Biochemist: A phenylalanine on one strand of the target is ringed by side chains from our 74-residue minibinder. The target is the flagellar assembly factor FliW from Actinomycetota.

Target sequence: MSVPDEPRVLRFRDGIPGFPTALRFVLSDLTDDGTFQLLTNVEDPSLALVVASPWLFFPDYTPELPVGDQVVLGIDRPEEAVLFCTVIADDETEALHLNLRAPFVLNARTLAARQVVLEDTGLPLRATVTAGG

Starting binder: QEYRSRGISFSTLVQMFSKLIEHFEKLYETAPEEEKEEYRERLEIFYRKREKARRGEATNKDVVYLFDIFSLLQ

Predicted starting complex, target first:
């Protein structure tokens, strides 16, 4: 398999929340270490979301993907799944929030992606991240 | 079980402000004269906040400011 320099296109068959017709996205790094990435729509580059790997901020995060979502995404092995969360800034709380309960899940082999709502209701919808931890 | 978060490293914040500065410096260079003052004012803020981050003094307000600006970029 070639690993080209060009960005790979992720395919969200159900779109993303609020934009059900936005199906094709690319990820690009915002930092040299990849801590934050930008998820940008191919057809409308003004549709862009900042995303992050949840483990960089919550190393104890232990999501379990429902079997139904694994089937829909064609995930046969755990290493095929890549998870990332949107990062939402909130002026009122003066914090960033990650939705640990509903991450985006990407099949790294096929690039199929969707937002998956995890069954563990103890996972926070608005996990807080602040400066300088 | 409670989830303990790690904070955003100041090095990461410096890198993100540097990306904003690079982007806005290009906008400043190509902007019509009547728009240059606005870009210059934004750049001054970015420079100050990047220096705060370099000194380990970035606040949560600085973080929110940074991510709000990124959410507005196209």
């Amino acid at each position: 398999m070639s690993v080209p320099d060009e960005p790979r296109v992720l395919r969200f068959r159900d779109g993303i929340p609020g934009f059900p017709t936005a199906l094709r996205f690319v990820l690009s790094d915002l930092t040299d270490d990849g801590t934050f990435q930008l998820l940008t729509n191919v057809e409308d580059p003004s549709l862009a979301l900042v995303v992050a790997s949840p483990w960089l901020f919550f190393p104890d995060y232990t999501p379990e993907l429902p079997v139904g979502d694994q089937v829909v995404l064609g995930i046969d092995r755990p290493e095929e799944a890549v998870l990332f969360c949107t990062v939402i800034a909130d002026d009122e709380t003066e914090a960033l929030h990650l939705n640990l309960r509903a991450p985006f899940v990407l099949n790294a082999r096929t690039l199929a992606a969707r937002q998956v709502v995890l069954e563990d209701t103890g996972l926070p919808l608005r996990a807080t991240v602040t400066a300088g931890g | 079980q409670e989830y303990r978060s790690r904070g955003i490293s100041f090095s990461t914040l410096v890198q993100m402000f540097s990306k904003l500065i690079e982007h806005f410096e290009k906008l400043y260079e190509t902007a019509p004269e009547e728009e240059k003052e606005e870009y210059r004012e934004r750049l001054e803020i970015f420079y100050r906040k990047r220096e705060k981050a370099r000194r380990g003094e970035a606040t949560n307000k600085d973080v929110v400011y940074l991510f709000d600006i990124f959410s507005l970029l196209q």

Structural biologist: That is the target's Phe36. The binder meets the site with its opening loop and its first and third helices. All structures and binding outcomes here are computed, so they may be mistaken.

Biochemist: What does Phe67→Tyr/Phe70→Met do in the binder's third helix?

Structural biologist: The pair is predicted to be harmful. Originally, Phe67 sits among the target's Phe36, Val50, Val87 and Leu96, and Phe70 touches its Leu30. A hydroxyl may suit that greasy patch poorly, but the variant has no reliable pose, and either substitution could be responsible.

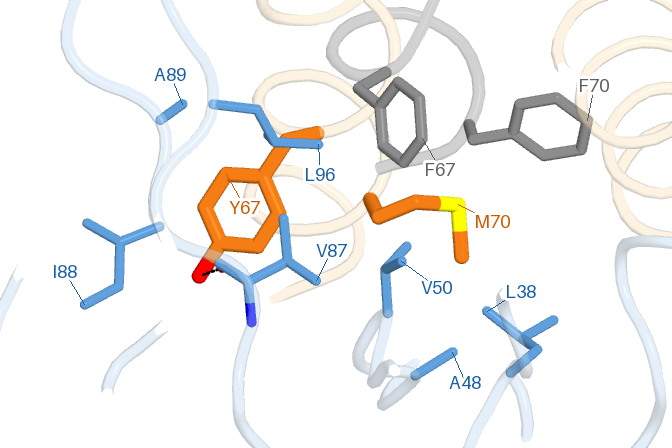
Phe67→Tyr/Phe70→Met near the target's Val50, Val87 and Leu96, with old side chains gray, new ones orange and target residues blue. Here and below, any dashes link polar atoms that lie close in one sampled model; the text counts only contacts that most of the models share.

Biochemist: And Arg4→Glu, in the opening loop?

Structural biologist: It is predicted to be harmless, though no improvement, so the starting design stays. Either side chain only grazes the target's Phe57 and Phe58, which probably explains why reversing the charge matters so little.

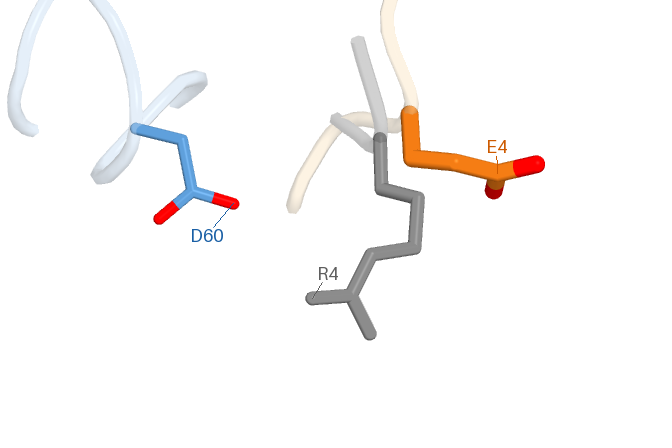
Arg4→Glu with the target's Asp60.

Biochemist: How about Ile8→Glu/Met16→Ala, in the loop and first helix?

Structural biologist: This is predicted to be harmful, and we drop it. Ile8 normally nestles against the target's Phe36, Phe57, Leu96 and Val129, while Met16 covers its Leu30, Thr31 and Phe36. Burying a charge and shortening a hydrophobic side chain could both cost binding, though no dependable pose emerges to check.

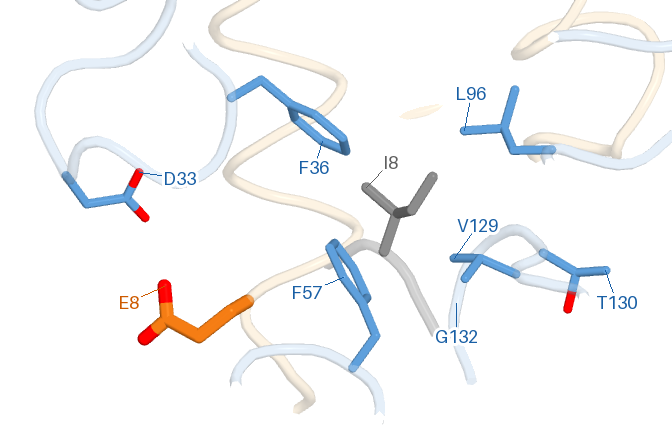
Ile8→Glu, overlaid on the earlier pose, with the target's Phe36, Phe57, Leu96 and Val129.

Biochemist: What about Gln15→Asn/Met16→Asn, both in the first helix?

Structural biologist: Those are predicted to be very harmful, so the starting design stands. Gln15 had hydrogen-bonded to the backbone of the target's Asp32. Asparagine may be too short for that, and too polar to replace methionine against Phe36. With the pose uncertain, both remain inferences.

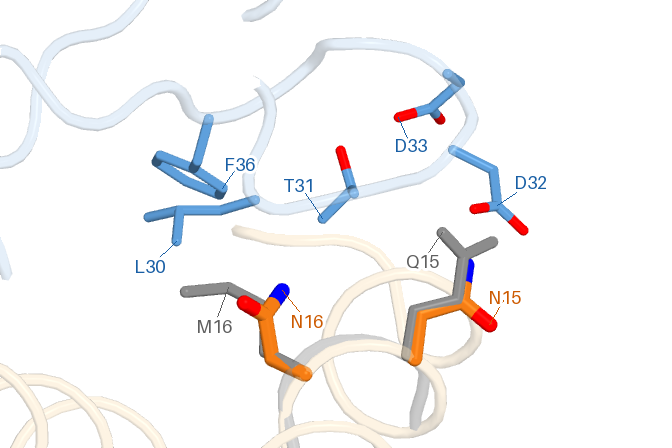
Gln15→Asn/Met16→Asn, overlaid on the earlier pose, with the target's Leu30, Asp32 and Phe36.

Biochemist: What happens with Asp68→Lys/Leu72→Met?

Structural biologist: The combination is predicted to be helpful and becomes the best design so far. In the third helix, Asp68 faced a like charge, the target's Asp91. Lysine forms a salt bridge with it and also touches Ala89. Binder position 72 makes no lasting contact either way, so relieved repulsion is the likelier explanation, though the two are not separated.

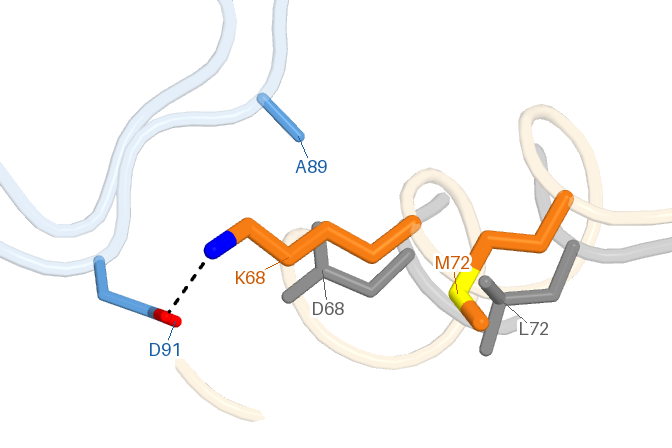
Asp68→Lys/Leu72→Met with the target's Ala89 and Asp91.

Biochemist: On that background, Gly7→Ala/Val63→Thr?

Structural biologist: Predicted to be harmless, but not carried forward. Binder position 7 only brushes the target before and after. In the third helix, threonine is shaped much like valine and keeps touching the target's Leu96, while losing Ala131. The salt bridge from the binder's Lys61 to the target's Glu94 also goes, without evident cost.

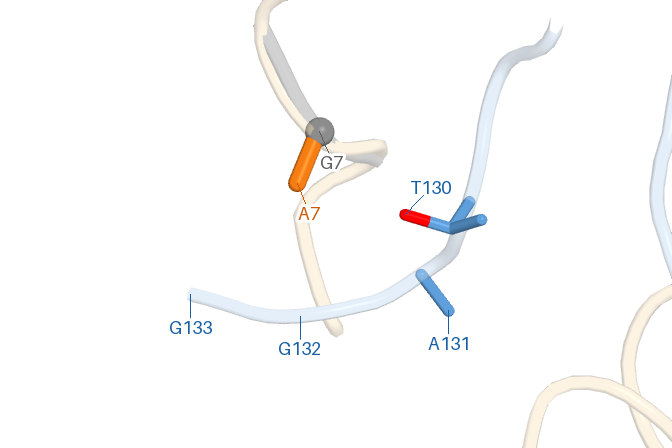
Gly7→Ala beside the target's Thr130 through Gly133.

Biochemist: And Gly7→Pro/Phe10→His?

Structural biologist: Together they are predicted to be helpful, and both are kept. Pro7 rests against the target's Gly132, which Phe10 used to touch from the first helix, while His10 has no stable contact. The binder's Ile8 loses its contact with Phe36 and a backbone hydrogen bond to Gly133. Proline may stiffen the loop usefully, but the contacts alone don't explain the gain.

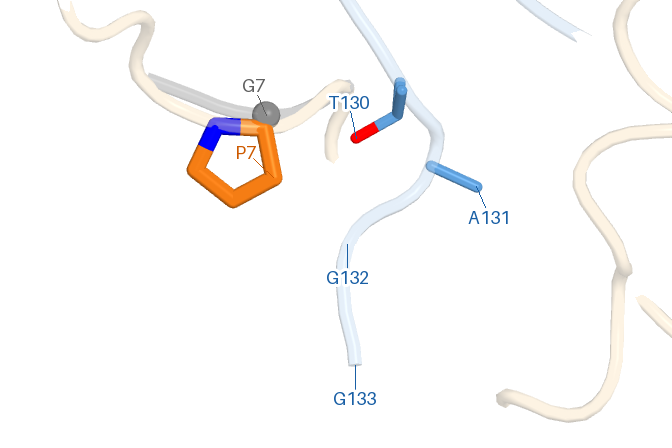
Gly7→Pro beside the target's Thr130 through Gly133.

Biochemist: How does Arg6→Met/Leu73→Ile fare, near opposite ends of the binder?

Structural biologist: It is predicted to be severely harmful and is discarded. Met6 preserves arginine's packing and backbone hydrogen bond with the target's Phe57, but no longer reaches Pro59. Ile73 gives up leucine's faint touch on the target's Pro45 and Ser46. Such modest changes don't account for so large a drop.

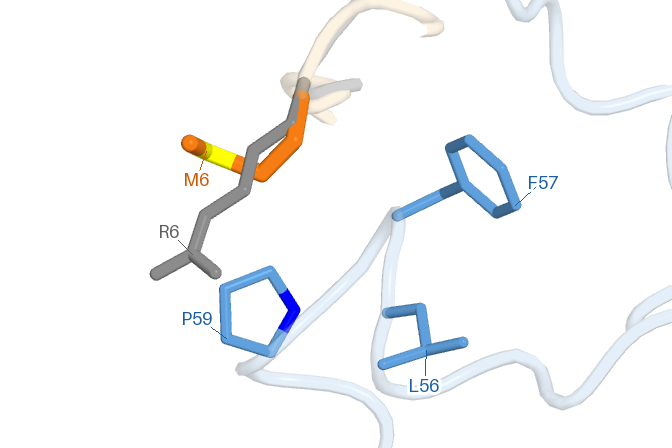
Arg6→Met with the target's Leu56, Phe57 and Pro59.

Biochemist: What of Leu13→Phe/Phe67→Pro?

Structural biologist: That too is predicted to be very harmful and is left behind. Proline removes the ring from the target's hydrophobic patch and tends to break helices. Leu13, in the first helix, hardly reached the target's Ala131, and extra bulk there might disturb the binder's fold. No trustworthy pose is available to apportion blame.

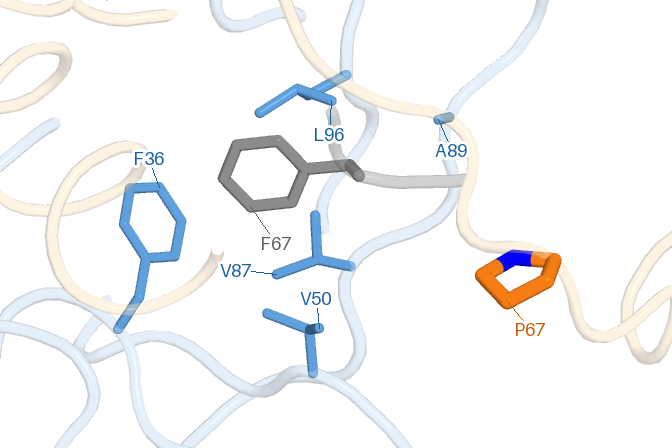
Phe67→Pro, overlaid on the earlier pose, with the target's Phe36, Val50, Val87 and Leu96.

Biochemist: And Tyr3→Leu/Ser71→Arg?

Structural biologist: The variant is predicted to be harmless, leaving the best design so far unchanged. Tyr3 lay against the target's Phe58, Leu100, Leu123 and Pro124, whereas leucine touches Asp60 instead. Binder position 71 stays marginal, skimming Leu49 rather than Ala48. The tyrosine's packing therefore seems less essential than it looks.

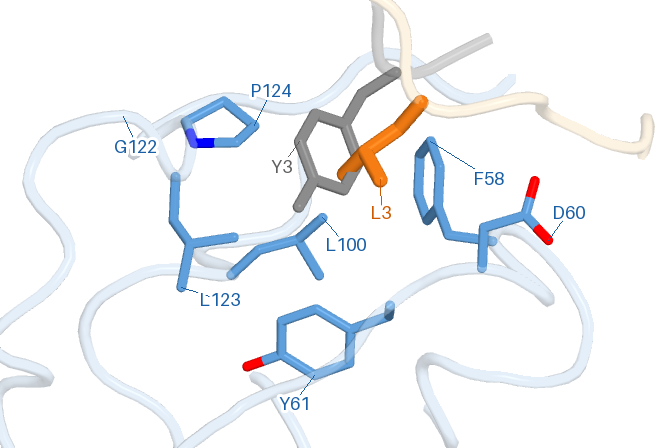
Tyr3→Leu with the target's Phe58, Asp60, Leu100, Leu123 and Pro124.

Biochemist: Does Arg4→Glu behave differently on the updated binder?

Structural biologist: Again it is predicted to be harmless, and arginine stays. Both residues merely skim the target's Phe57 and Phe58.

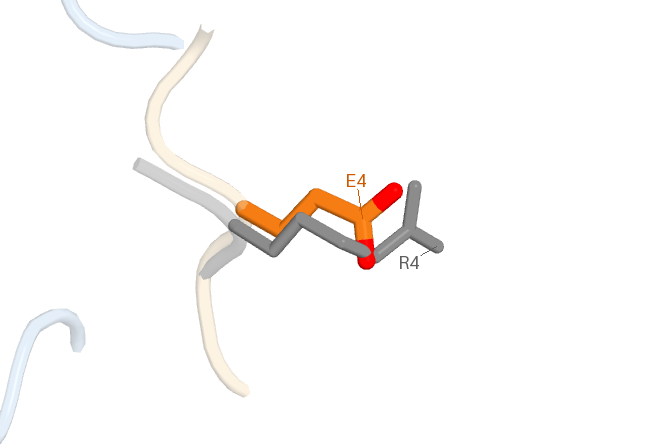
Arg4→Glu, with no target residue close enough to draw.

Biochemist: What follows from Gln15→Phe/Lys68→Gln?

Structural biologist: This pairing is predicted to be harmful, so neither is adopted. Phe15 still touches the target's Thr31 and Asp32, but its ring cannot make glutamine's hydrogen bond. Gln68 trades the salt bridge with Asp91 for a neutral hydrogen bond. The binder's Met16 and Lys19 also slip off the target's Leu30. Any of these could contribute.

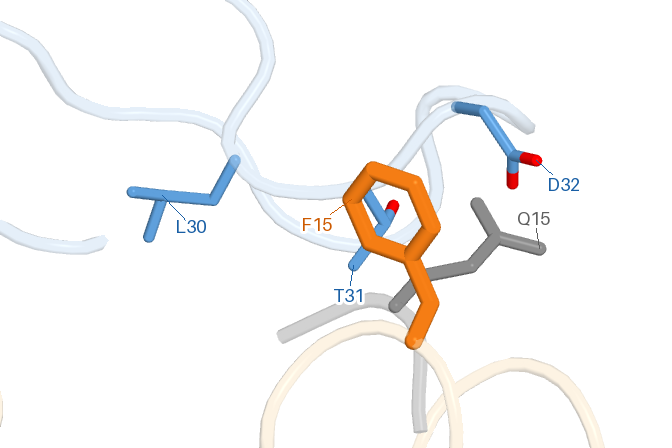
Gln15→Phe with the target's Leu30, Thr31 and Asp32.

Biochemist: And Ser5→Gly by itself, in the opening loop?

Structural biologist: That substitution is predicted to be helpful, giving a new best design so far. Serine touched the target's Phe57, Phe58 and Val129 and hydrogen-bonded to the backbone of Thr128. Glycine gives up the packing but pairs backbone to backbone with Thr128, as the binder's Tyr3 now does too. Losing the side chain probably lets the loop lie along that target strand.

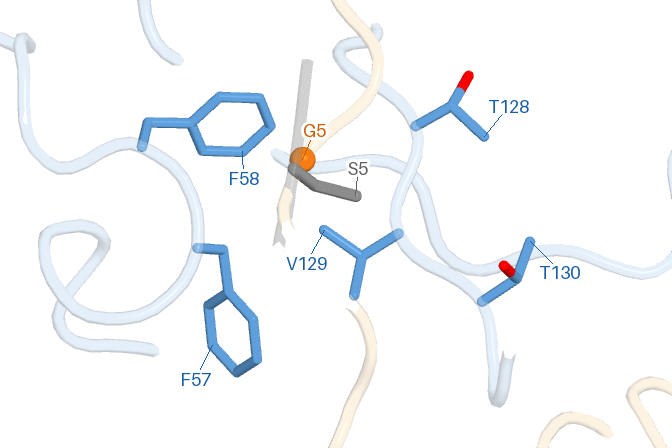
Ser5→Gly with the target's Phe57, Phe58, Thr128 and Val129.

Biochemist: What does Phe67→Tyr do alone?

Structural biologist: It is predicted to be strongly harmful, so phenylalanine remains. Tyrosine gains a hydrogen bond to the backbone of the target's Val87 and touches Ile88 and Ala89, but leaves Phe36. Meanwhile the binder's Tyr3 and Gly5 lose their backbone bonds to Thr128. Accommodating the hydroxyl apparently shifts the binder, costing more than the new bond returns.

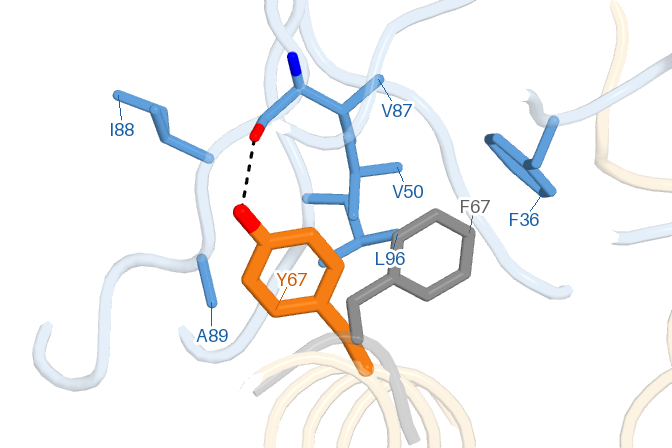
Phe67→Tyr with the target's Phe36, Val50, Val87, Ile88 and Leu96.

Biochemist: How about Ser9→Pro/Thr12→Phe, where the loop meets the first helix?

Structural biologist: The two are predicted to be helpful and join the best design so far. Ser9 had no consistent partner, while proline leans on the target's Leu56. Thr12 touched only Phe36, but phenylalanine spreads across Thr31, Asp33, Thr35, Phe36 and Leu56. Covering more nonpolar surface plausibly explains the gain, though neither can take sole credit.

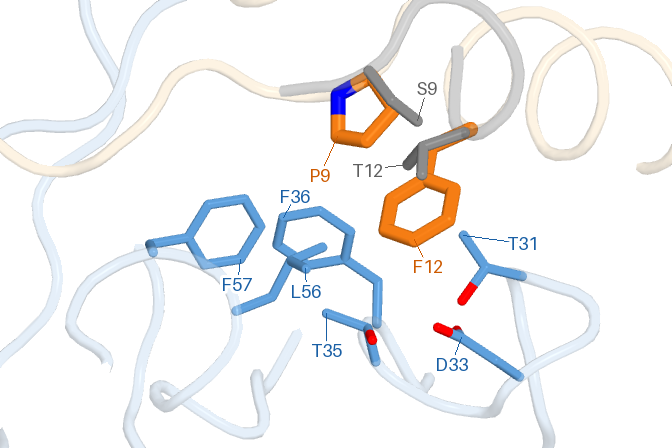
Ser9→Pro/Thr12→Phe with the target's Thr31, Asp33, Thr35, Phe36 and Leu56.

Biochemist: And Arg4→Glu/Phe67→Met?

Structural biologist: This variant is predicted to be harmless, with no gain to keep. Glu4 loosens the contact that arginine now has with the target's Thr128. Met67 loses Val87 but holds Phe36, Val50 and Leu96, suggesting that a flexible hydrophobic side chain can stand in for the ring.

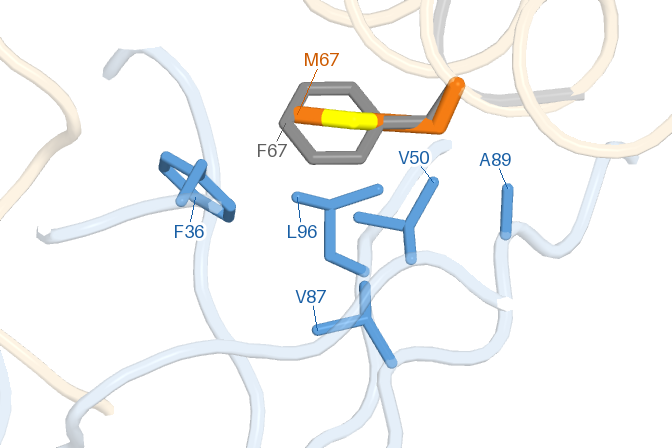
Phe67→Met with the target's Phe36, Val50, Val87 and Leu96.

Biochemist: Which design comes out best overall?

Structural biologist: The one carrying Ser5→Gly/Gly7→Pro/Ser9→Pro/Phe10→His/Thr12→Phe/Asp68→Lys/Leu72→Met. It is predicted to bind far better than the start, with a confidently modelled interface.

Final binder: QEYRGRPIPHSFLVQMFSKLIEHFEKLYETAPEEEKEEYRERLEIFYRKREKARRGEATNKDVVYLFKIFSMLQ

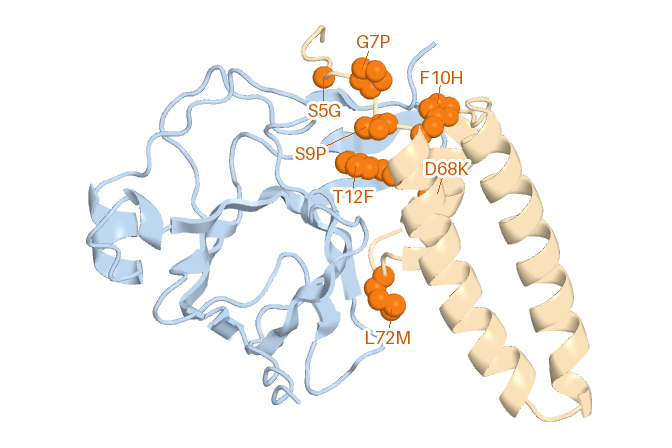
The final complex, with the target pale blue, the binder pale orange and side chains differing from the start as orange spheres.

Biochemist: So what does this target want from a binder?

Structural biologist: The predictions favor hydrophobic cover around the target's Phe36 and Leu96, supplied by the binder's Ile8, Phe12, Met16 and Phe67, with methionine tolerated at 67. They favor an opening loop that bonds backbone to backbone with the target's Phe57, Thr128 and Thr130, with glycine at binder position 5 and, less certainly, arginine at 6 and prolines at 7 and 9. At the edges, they favor a hydrogen-bonding Gln15 facing the target's Asp32 and a positive Lys68 facing its Asp91, while binder position 4 accepts either charge.

The clearest thing to avoid is tyrosine at 67. On the evidence of paired substitutions, the predictions also discourage proline there, charge at 8, small or polar residues at 16, and an acid opposite the target's Asp91.